Side-chain swaps in an antibody Fv against an inhibitor I9 domain

The surface covered by the binder consisted mostly of loops and the strands beside them, with a little helix at one edge. It included a polar loop, a loop rich in hydrophobic side chains, and a strand bearing a glutamate. The target was an inhibitor I9 domain-containing protein from Marasmiineae, of which the sequence shown may be a single domain, and the binder was an antibody Fv.

Target sequence: MASKYIVMFKDNVSEDQIKEYAAQVNSGGGEVTQIYGLIPGFAAKITDDQLQQFQSLQGDIVASIEPDQIVTTQ

Starting heavy (VH) and light (VL) chains: VH: QVQLVQSGAEVKKPGASVKVSCKASGYTFTDYSMNWVRQAPRQGLEWMGMINPYSGYTRYAQKFKDRVTMTRDTSTSTVYMELSSLRSEDTAVYYCARNSDDSVALAIAYWGQGTLVTVSS VL: DIVMTQTPLSLSVTPGQPASISCRSSESVFEINGRILLYWYLHKPGQPPQLLIYLASNRASGVPDRFSGSGSGTDFTLKISRVEAEDVGVYYCMQRDDYSVTFGGGTKVEIK

Computed backbone of the complex, before any changes:
């Protein structure tokens, strides 16, 4: 089961590393919906296993992982 | 604690290049991205771009991308901004500015003292 | 490019009186999970800019509570409840989105 999250990386994590994690999400049964540009992170639907993986990286390369509550303005 | 110390004022002629340095101390240099922001006389602040000092990756504002190069030297904890093909409009104070400690705040929080670059014929 | 327009261009304020500065963007300011990427800076003469407000409404460390930020979408306000002599300078709003960082044109605050 995949749920929507925002994964924010620490400021020193490179764009290439972020793209690599995004590719792993996509190949592992998740779906990256947006890779941010100047902001180190992405929005994605991730599986429970992927969530656990990112949670294990908090304090290392992951700054935060949050349920996606983006308010879309129309 | 966080200190960003920039190189001294420079006077340049049109068509030349200038390279401004910014030496960081008081934190782990490679942990935070560095921005460059300038202010021309009687003008507002203008973001020029940023560099990730861990990877060397850069992003430049569209206005400057053909003339600006940002680099770093991790052994001296120093970032550099080089602006080429200088014009009189490039006369400004140039600031290096580090992102905030809190990655989620996404703020530009620590600023160097500024470097005056004067371009005159 | 997103354009940030500040009003007024300058303000002359009697010490102890309130001040209000407006910042309007040409497009809605970028948000990530409810965080509005809008910031306020004070640039005092002879000093580098200093961060006052982050994420539209949060005071940076060491900033007095007489400063407050509010707004959303395209309209933002910085208020100073009681202007003091040390508040003199040029105030800038700033937005960042996924591709750019843009400052407003500035509002000069002076003591009269």
């Amino acid at each position: 089961m995949a749920s929507k999250y925002i994964v924010m990386f620490k400021d020193n994590v490179s764009e290439d590393q972020i793209k690599e994690y995004a590719a792993q999400v996509n190949s592992g049964g998740g779906e990256v919906t947006q890779i941010y540009g100047l902001i180190p992170g992405f929005a994605a639907k991730i599986t429970d296993d992927q969530l656990q993986q990112f949670q294990s990286l908090q304090g290392d390369i992951v700054a935060s992982i949050e349920p996606d509550q983006i308010v879309t303005t129309q | 604690q966080v200190q960003l110390v920039q190189s001294g004022a420079e006077v340049k002629k049109p068509g030349a290049s200038v390279k401004v340095s910014c030496k960081a101390s008081g934190y782990t240099f490679t942990d935070y991205s560095m921005n460059w922001v300038r202010q021309a006389p009687r003008q507002g602040l203008e973001w020029m771009g940023m560099i990730n000092p861990y990877s060397g990756y850069t992003r430049y504002a569209q206005k400057f991308k053909d003339r600006v190069t940002m680099t770093r030297d991790t052994s001296t904890s120093t970032v550099y901004m080089e602006l080429s093909s200088l014009r009189s409009e490039d006369t400004a104070v140039y600031y290096c500015a580090r992102n905030s400690d809190d990655s989620v705040a996404l703020a530009i929080a620590y600023w160097g003292q500024g470097t005056l670059v004067t371009v005159s014929s | 490019d997103i354009v940030m327009t500040q009003t007024p261009l300058s303000l002359s304020v009697t010490p102890g009186q309130p001040a209000s500065i407006s910042c309007r963007s040409s497009e809605s300011v970028f948000e990530i999970n409810g965080r509005i990427l809008l910031y306020w800076y004070l640039h005092k003469p002879g000093q580098p800019p200093q961060l006052l407000i982050y994420l539209a409404s949060n005071r940076a460390s060491g900033v007095p509570d007489r400063f407050s930020g509010s707004g959303s979408g395209t309209d933002f306000t910085l208020k100073i409840s009681r202007v003091e002599a040390e508040d003199v300078g040029v105030y800038y709003c700033m937005q960042r989105d996924d591709y750019s960082v843009t400052f407003g044109g500035g509002t000069k605050v002076e003591i009269k």

All structures and effects described here were computed, by predicting each complex and rating its interface, and none was measured. Numbering runs sequentially along each chain and follows no antibody scheme. Binder residues are marked heavy or light. Each mutant was made from the best design so far, the incumbent, and compared with it.

In the starting model, heavy D31, S33 and N99 formed hydrogen bonds with the target's polar loop at D11 and N12. Heavy W47, M50 and R59 gathered around target L38, while light F30, light I32 and heavy L106 lay against target I39. Light N33 and R35 met target E66.

With light S100N, the binder's engagement with the target was predicted to remain steady. The serine, in CDR-L3, only grazed target L38, and the asparagine did the same. A main-chain hydrogen bond between heavy D31 and target N12 disappeared without evident cost. The starting design remained the incumbent.

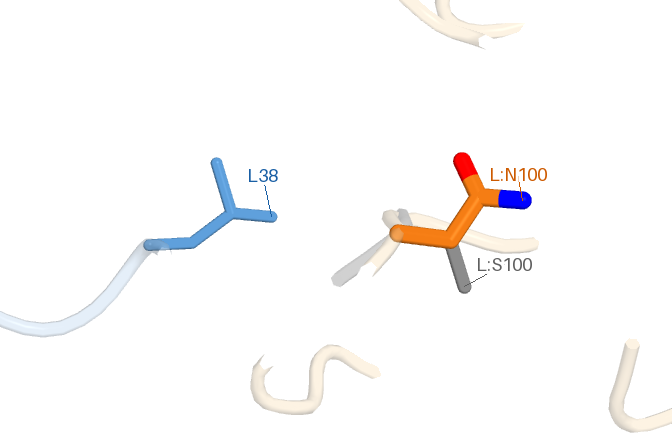
Light S100N beside target L38, with the old side chain in gray, the new one in orange and the target in blue. The close-ups each come from a single predicted structure, whose polar contacts are dashed; the description keeps to bonds found in a majority of the models.

For heavy R59D, the model expected binding to hold. The arginine in CDR-H2 rested against target G37 and L38, whereas the shorter aspartate reached only L38. Since even a reversal of charge was tolerated, the positive charge probably contributed little in this background. The swap was not kept.

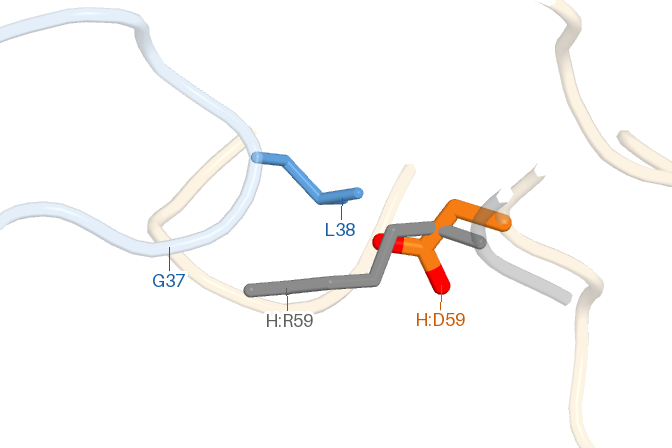
Heavy R59D with target G37 and L38.

Light R35K left predicted binding as it was. The arginine in CDR-L1 formed a salt bridge with target E66, and lysine formed one too. Either positive group could apparently serve this glutamate, and the incumbent kept its arginine.

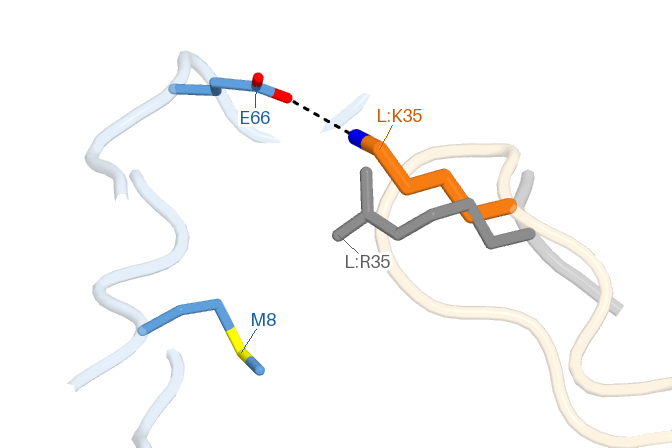
Light R35K with target M8 and E66.

When the binder took on light D98Y, its modelled engagement was preserved. The aspartate in CDR-L3 lay against target Y36 and G37 and hydrogen-bonded to the G37 backbone. Tyrosine kept the Y36 contact but traded G37 for packing and a hydrogen bond with target Q34, while heavy D31 lost its bonds to target N12. The main-chain bond from light 98 to target L38 survived. Gains and losses may have cancelled, and the swap was set aside.

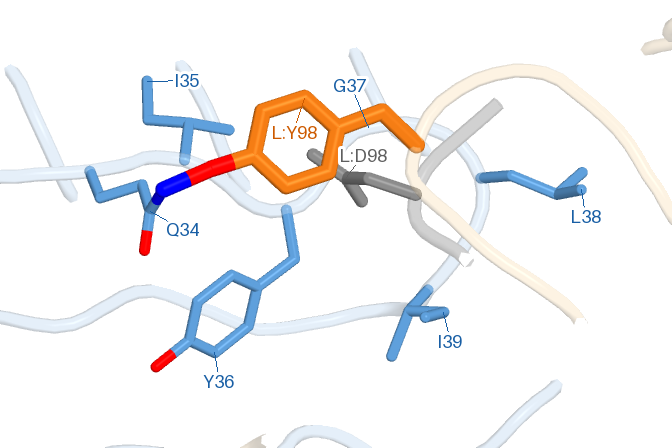
Light D98Y with the target stretch from Q34 to I39.

The outcome of heavy Y54N was a predicted gain in binding. The tyrosine in CDR-H2 had only brushed target N12 and Q17. Asparagine settled against N12 and hydrogen-bonded to its backbone, and heavy S33 gained a hydrogen bond to target D11. A compact amide probably suited the exposed main chain of this polar loop better than a bulky ring did. This mutant became the incumbent.

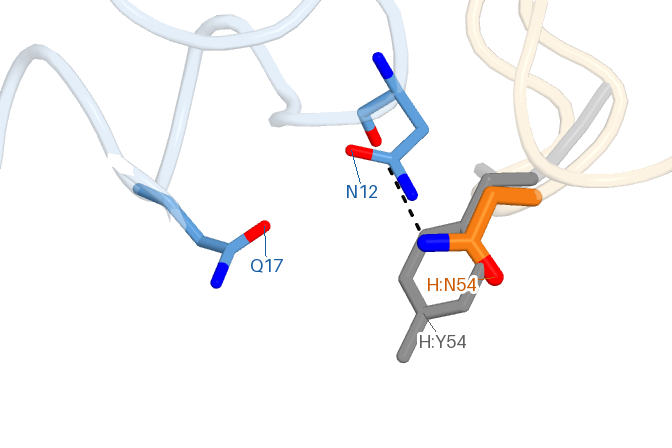
Heavy Y54N with target N12 and Q17.

The light S100T mutant was computed to be on par with the new incumbent. Threonine retained the hydroxyl and added a methyl group, yet it stayed at the fringe of target L38, as serine had. Light N33 lost its packing against target Q69 with little apparent consequence. Serine was retained.

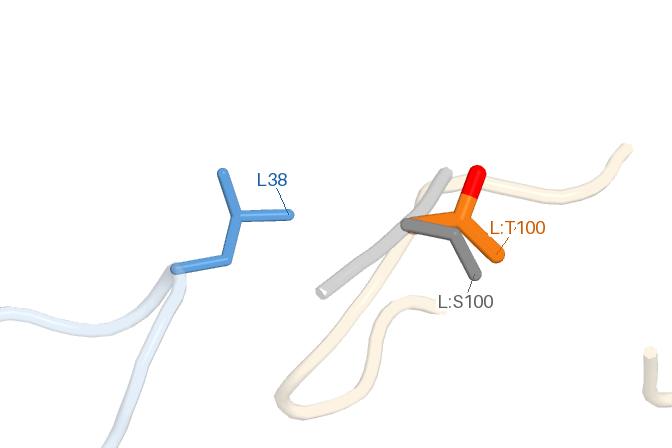
Light S100T with target L38.

The heavy Y32R mutant's engagement was expected to stay level. Tyrosine at this CDR-H1 position scarcely reached target D11, while arginine packed against it. The opposite charges formed no salt bridge in the model, however, and the packing of light N33 on target Q69 was lost. The incumbent stood.

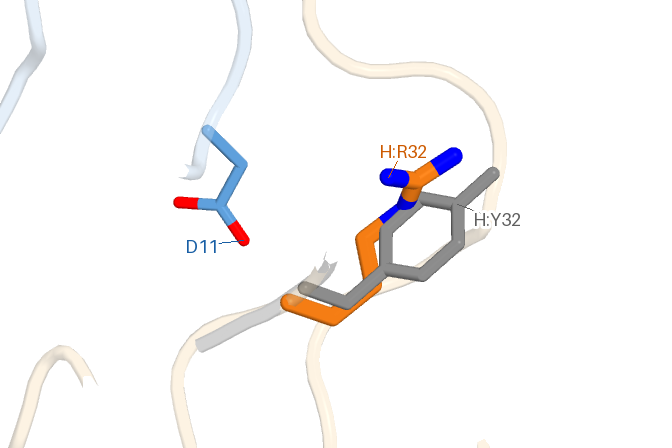
Heavy Y32R with target D11.

For heavy Y32M, the model again expected binding to hold. Flexible, uncharged methionine also lay closer against target D11 than tyrosine had, but heavy S103 lost a hydrogen bond to the D11 backbone. Taken with the arginine result, this suggested that closer contact from heavy 32 was not enough to improve the interface. Tyrosine stayed.

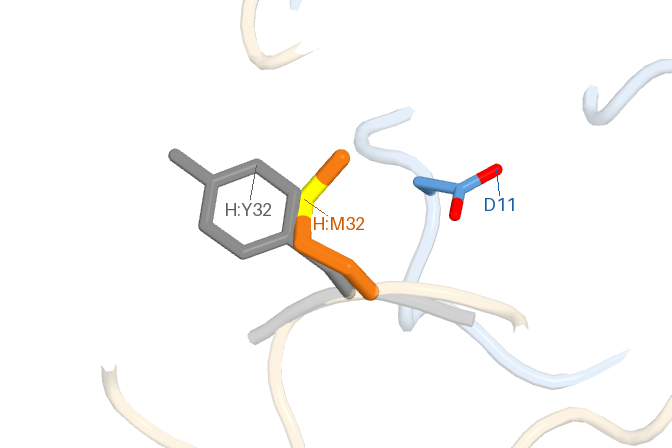
Heavy Y32M with target D11.

What light L37Y did to predicted binding was strengthen it. Leucine in CDR-L1 fell almost short of target I39, whereas the longer tyrosine packed against it. Heavy L106 shifted its contact from target M8 to P40, and heavy S103 came to rest on target K10. The ring probably filled space beside the hydrophobic isoleucine and may also have helped to seat CDR-H3. The swap was carried forward alongside heavy Y54N.

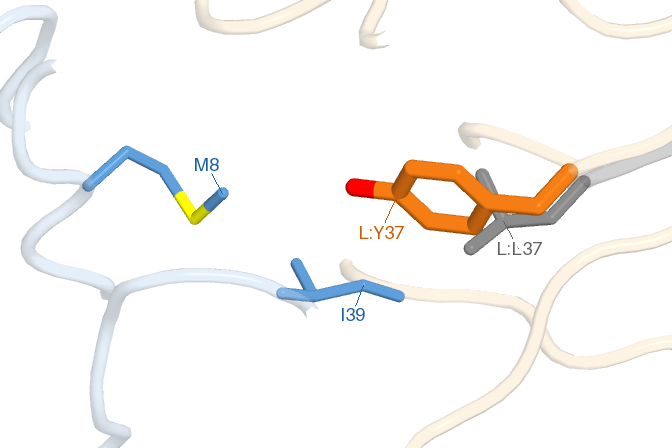
Light L37Y with target M8 and I39.

When the binder took on light Y37V, its modelled engagement was impaired. Valine lost the tyrosine's hold on target I39 and made no lasting contact with the target. The contacts of heavy S103 with target K10, heavy L106 with target P40 and light I32 with target I6 also vanished, although heavy V104 gained one with target M8. Leucine and valine are both hydrophobic, so tyrosine's advantage probably lay in its reach and broad face. Tyrosine was kept.

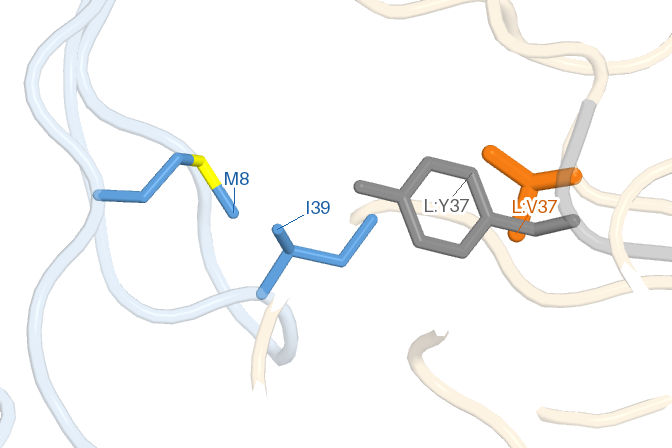
Light Y37V with target M8 and I39.

The outcome of heavy L106I was no real change in predicted binding. Leucine in CDR-H3 lay across target I39 and P40, while its isomer, branched nearer the backbone, retained only P40. The light chain's own cover of target I39 may have made that loss easy to absorb. The swap was not adopted.

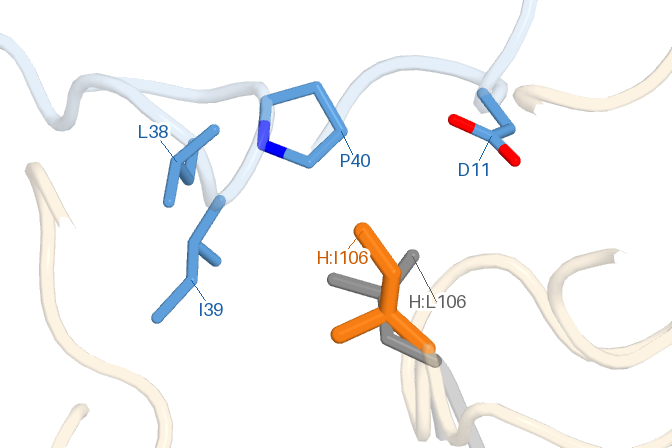
Heavy L106I with target D11, L38, I39 and P40.

Light R35K, now made in the background of heavy N54 and light Y37, was computed to match the incumbent. Lysine once more took over the arginine's salt bridge with target E66. Both residues are positive, so the comparison could not show what removing the charge would cost. Arginine remained.

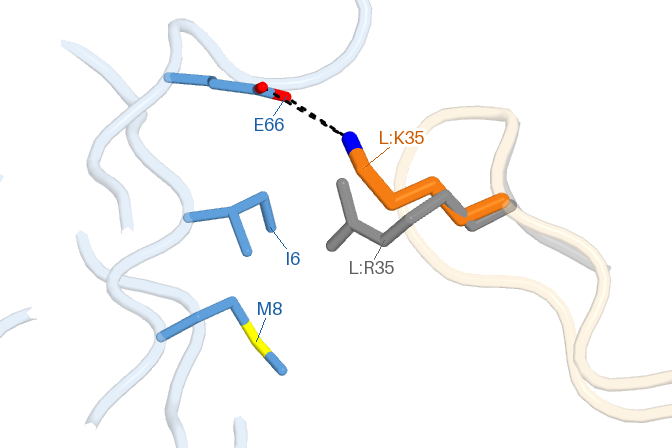
Light R35K with target I6, M8 and E66.

With light S100R, engagement was predicted to remain steady. Despite its length and charge, arginine made only the same glancing contact with target L38 as serine. Asparagine and threonine had behaved alike, suggesting a permissive position at the margin of the interface. The incumbent was unchanged.

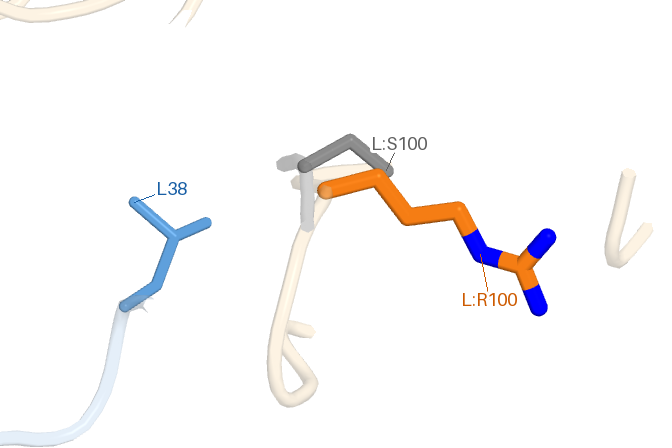
Light S100R with target L38.

For heavy N99I, the model expected binding to fall. The asparagine in CDR-H3 both touched target D11 and hydrogen-bonded to it, and isoleucine kept the contact without the bond. Heavy N54 also lost its bond to the target N12 backbone, and heavy S103 lost its bond to the target D11 backbone and its contact with K10. A nonpolar group against the carboxylate probably deprived it of a partner and unsettled the neighbouring bonds. The swap was rejected.

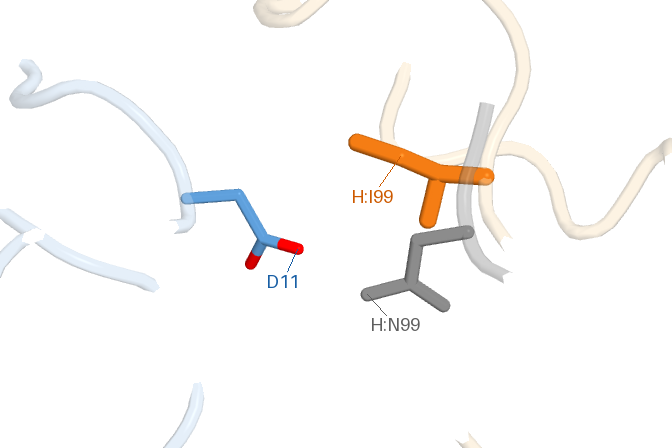
Heavy N99I with target D11.

Heavy Y32K left computed binding where it stood. Lysine, like the tyrosine it replaced, only skirted target D11 and N12. As with arginine at this position, a positive charge near the aspartate produced no salt bridge, and tyrosine was retained.

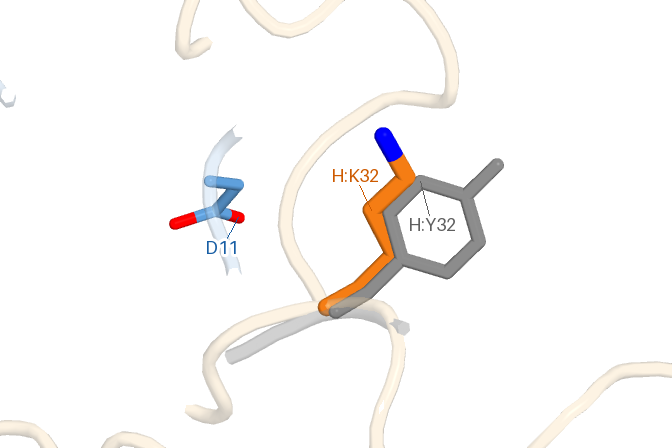
Heavy Y32K with target D11.

When the binder took on heavy N99R, its predicted engagement was severely impaired. Arginine stayed against target D11 and replaced the asparagine's hydrogen bond with a salt bridge. Heavy N52, however, lost its packing on target N12 and its bond to that residue's backbone, bonding to the D11 backbone instead. Heavy S103 left target K10, while light D98 gained a bond to the target L38 backbone. The long side chain may have crowded the polar loop, at a cost that charge pairing could not repay. Asparagine stayed.

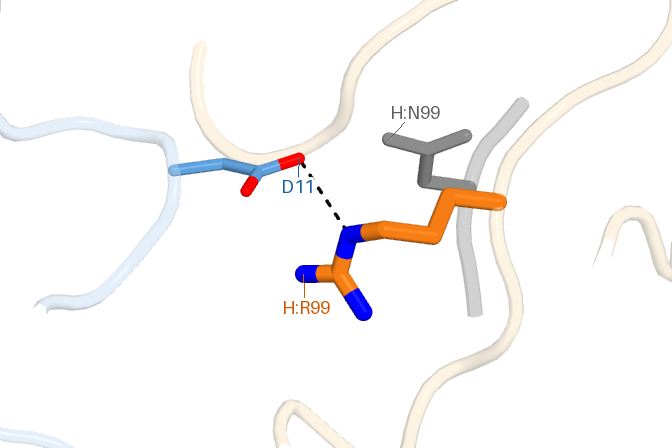
Heavy N99R with target D11.

The outcome of heavy Y57D was a gain in predicted binding. The tyrosine in CDR-H2 had hydrogen-bonded to target E15. Aspartate lay against E15 and bonded to its backbone, although this brought like charges close together. Heavy N52 gained a bond to the target V13 backbone, heavy S55 met target S14, and heavy R59 came against target G37. The shorter side chain plausibly let CDR-H2 sit closer to the target, outweighing the repulsion. This mutant became the incumbent.

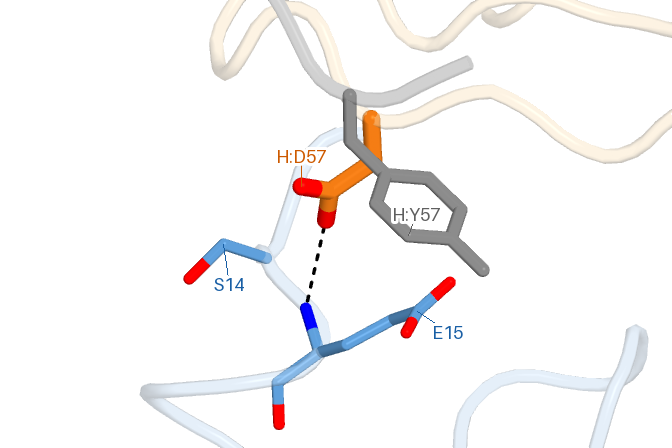
Heavy Y57D with target S14 and E15.

The best design overall carried heavy Y54N, light L37Y and heavy Y57D. Its predicted binding was far better than that of the start, and its interface was modelled with confidence. In that model, heavy R59 formed a salt bridge with target E15, which may have eased the like-charge approach of heavy D57.

Final sequences: VH: QVQLVQSGAEVKKPGASVKVSCKASGYTFTDYSMNWVRQAPRQGLEWMGMINPNSGDTRYAQKFKDRVTMTRDTSTSTVYMELSSLRSEDTAVYYCARNSDDSVALAIAYWGQGTLVTVSS VL: DIVMTQTPLSLSVTPGQPASISCRSSESVFEINGRIYLYWYLHKPGQPPQLLIYLASNRASGVPDRFSGSGSGTDFTLKISRVEAEDVGVYYCMQRDDYSVTFGGGTKVEIK

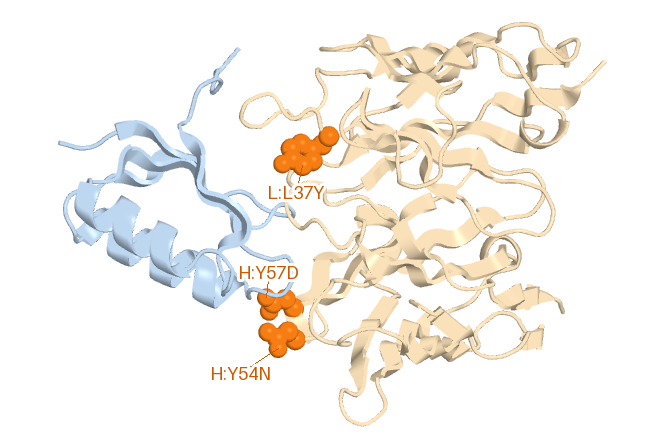
The whole final complex, with the target in pale blue, the binder in pale orange and the side chains that differ from the start as orange spheres.

Along the target's polar stretch from K10 to E15, the predictions favored short side chains able to form hydrogen bonds: asparagine at heavy 99 for target D11, asparagine at heavy 54 for the target N12 backbone, and aspartate at heavy 57 for the target E15 backbone. Heavy S33, N52 and S103 completed that network, though they were never varied. At the hydrophobic loop, the predictions favored a large aromatic side chain, tyrosine, at light 37. It joined light F30, light I32 and heavy L106 around target I39, while heavy W47 and M50 covered target L38. Target E66 accepted either arginine or lysine at light 35.

The swaps tried at heavy 32 and 106 and at light 98 and 100 offered no predicted benefit, and the tolerance of heavy 59 was seen only in the starting background. The predictions disfavored smaller aliphatic residues at light 37, tyrosine rings at heavy 54 and 57, and a nonpolar residue at heavy 99. They weighed most heavily against a long arginine at heavy 99, even though its charge complemented the target's.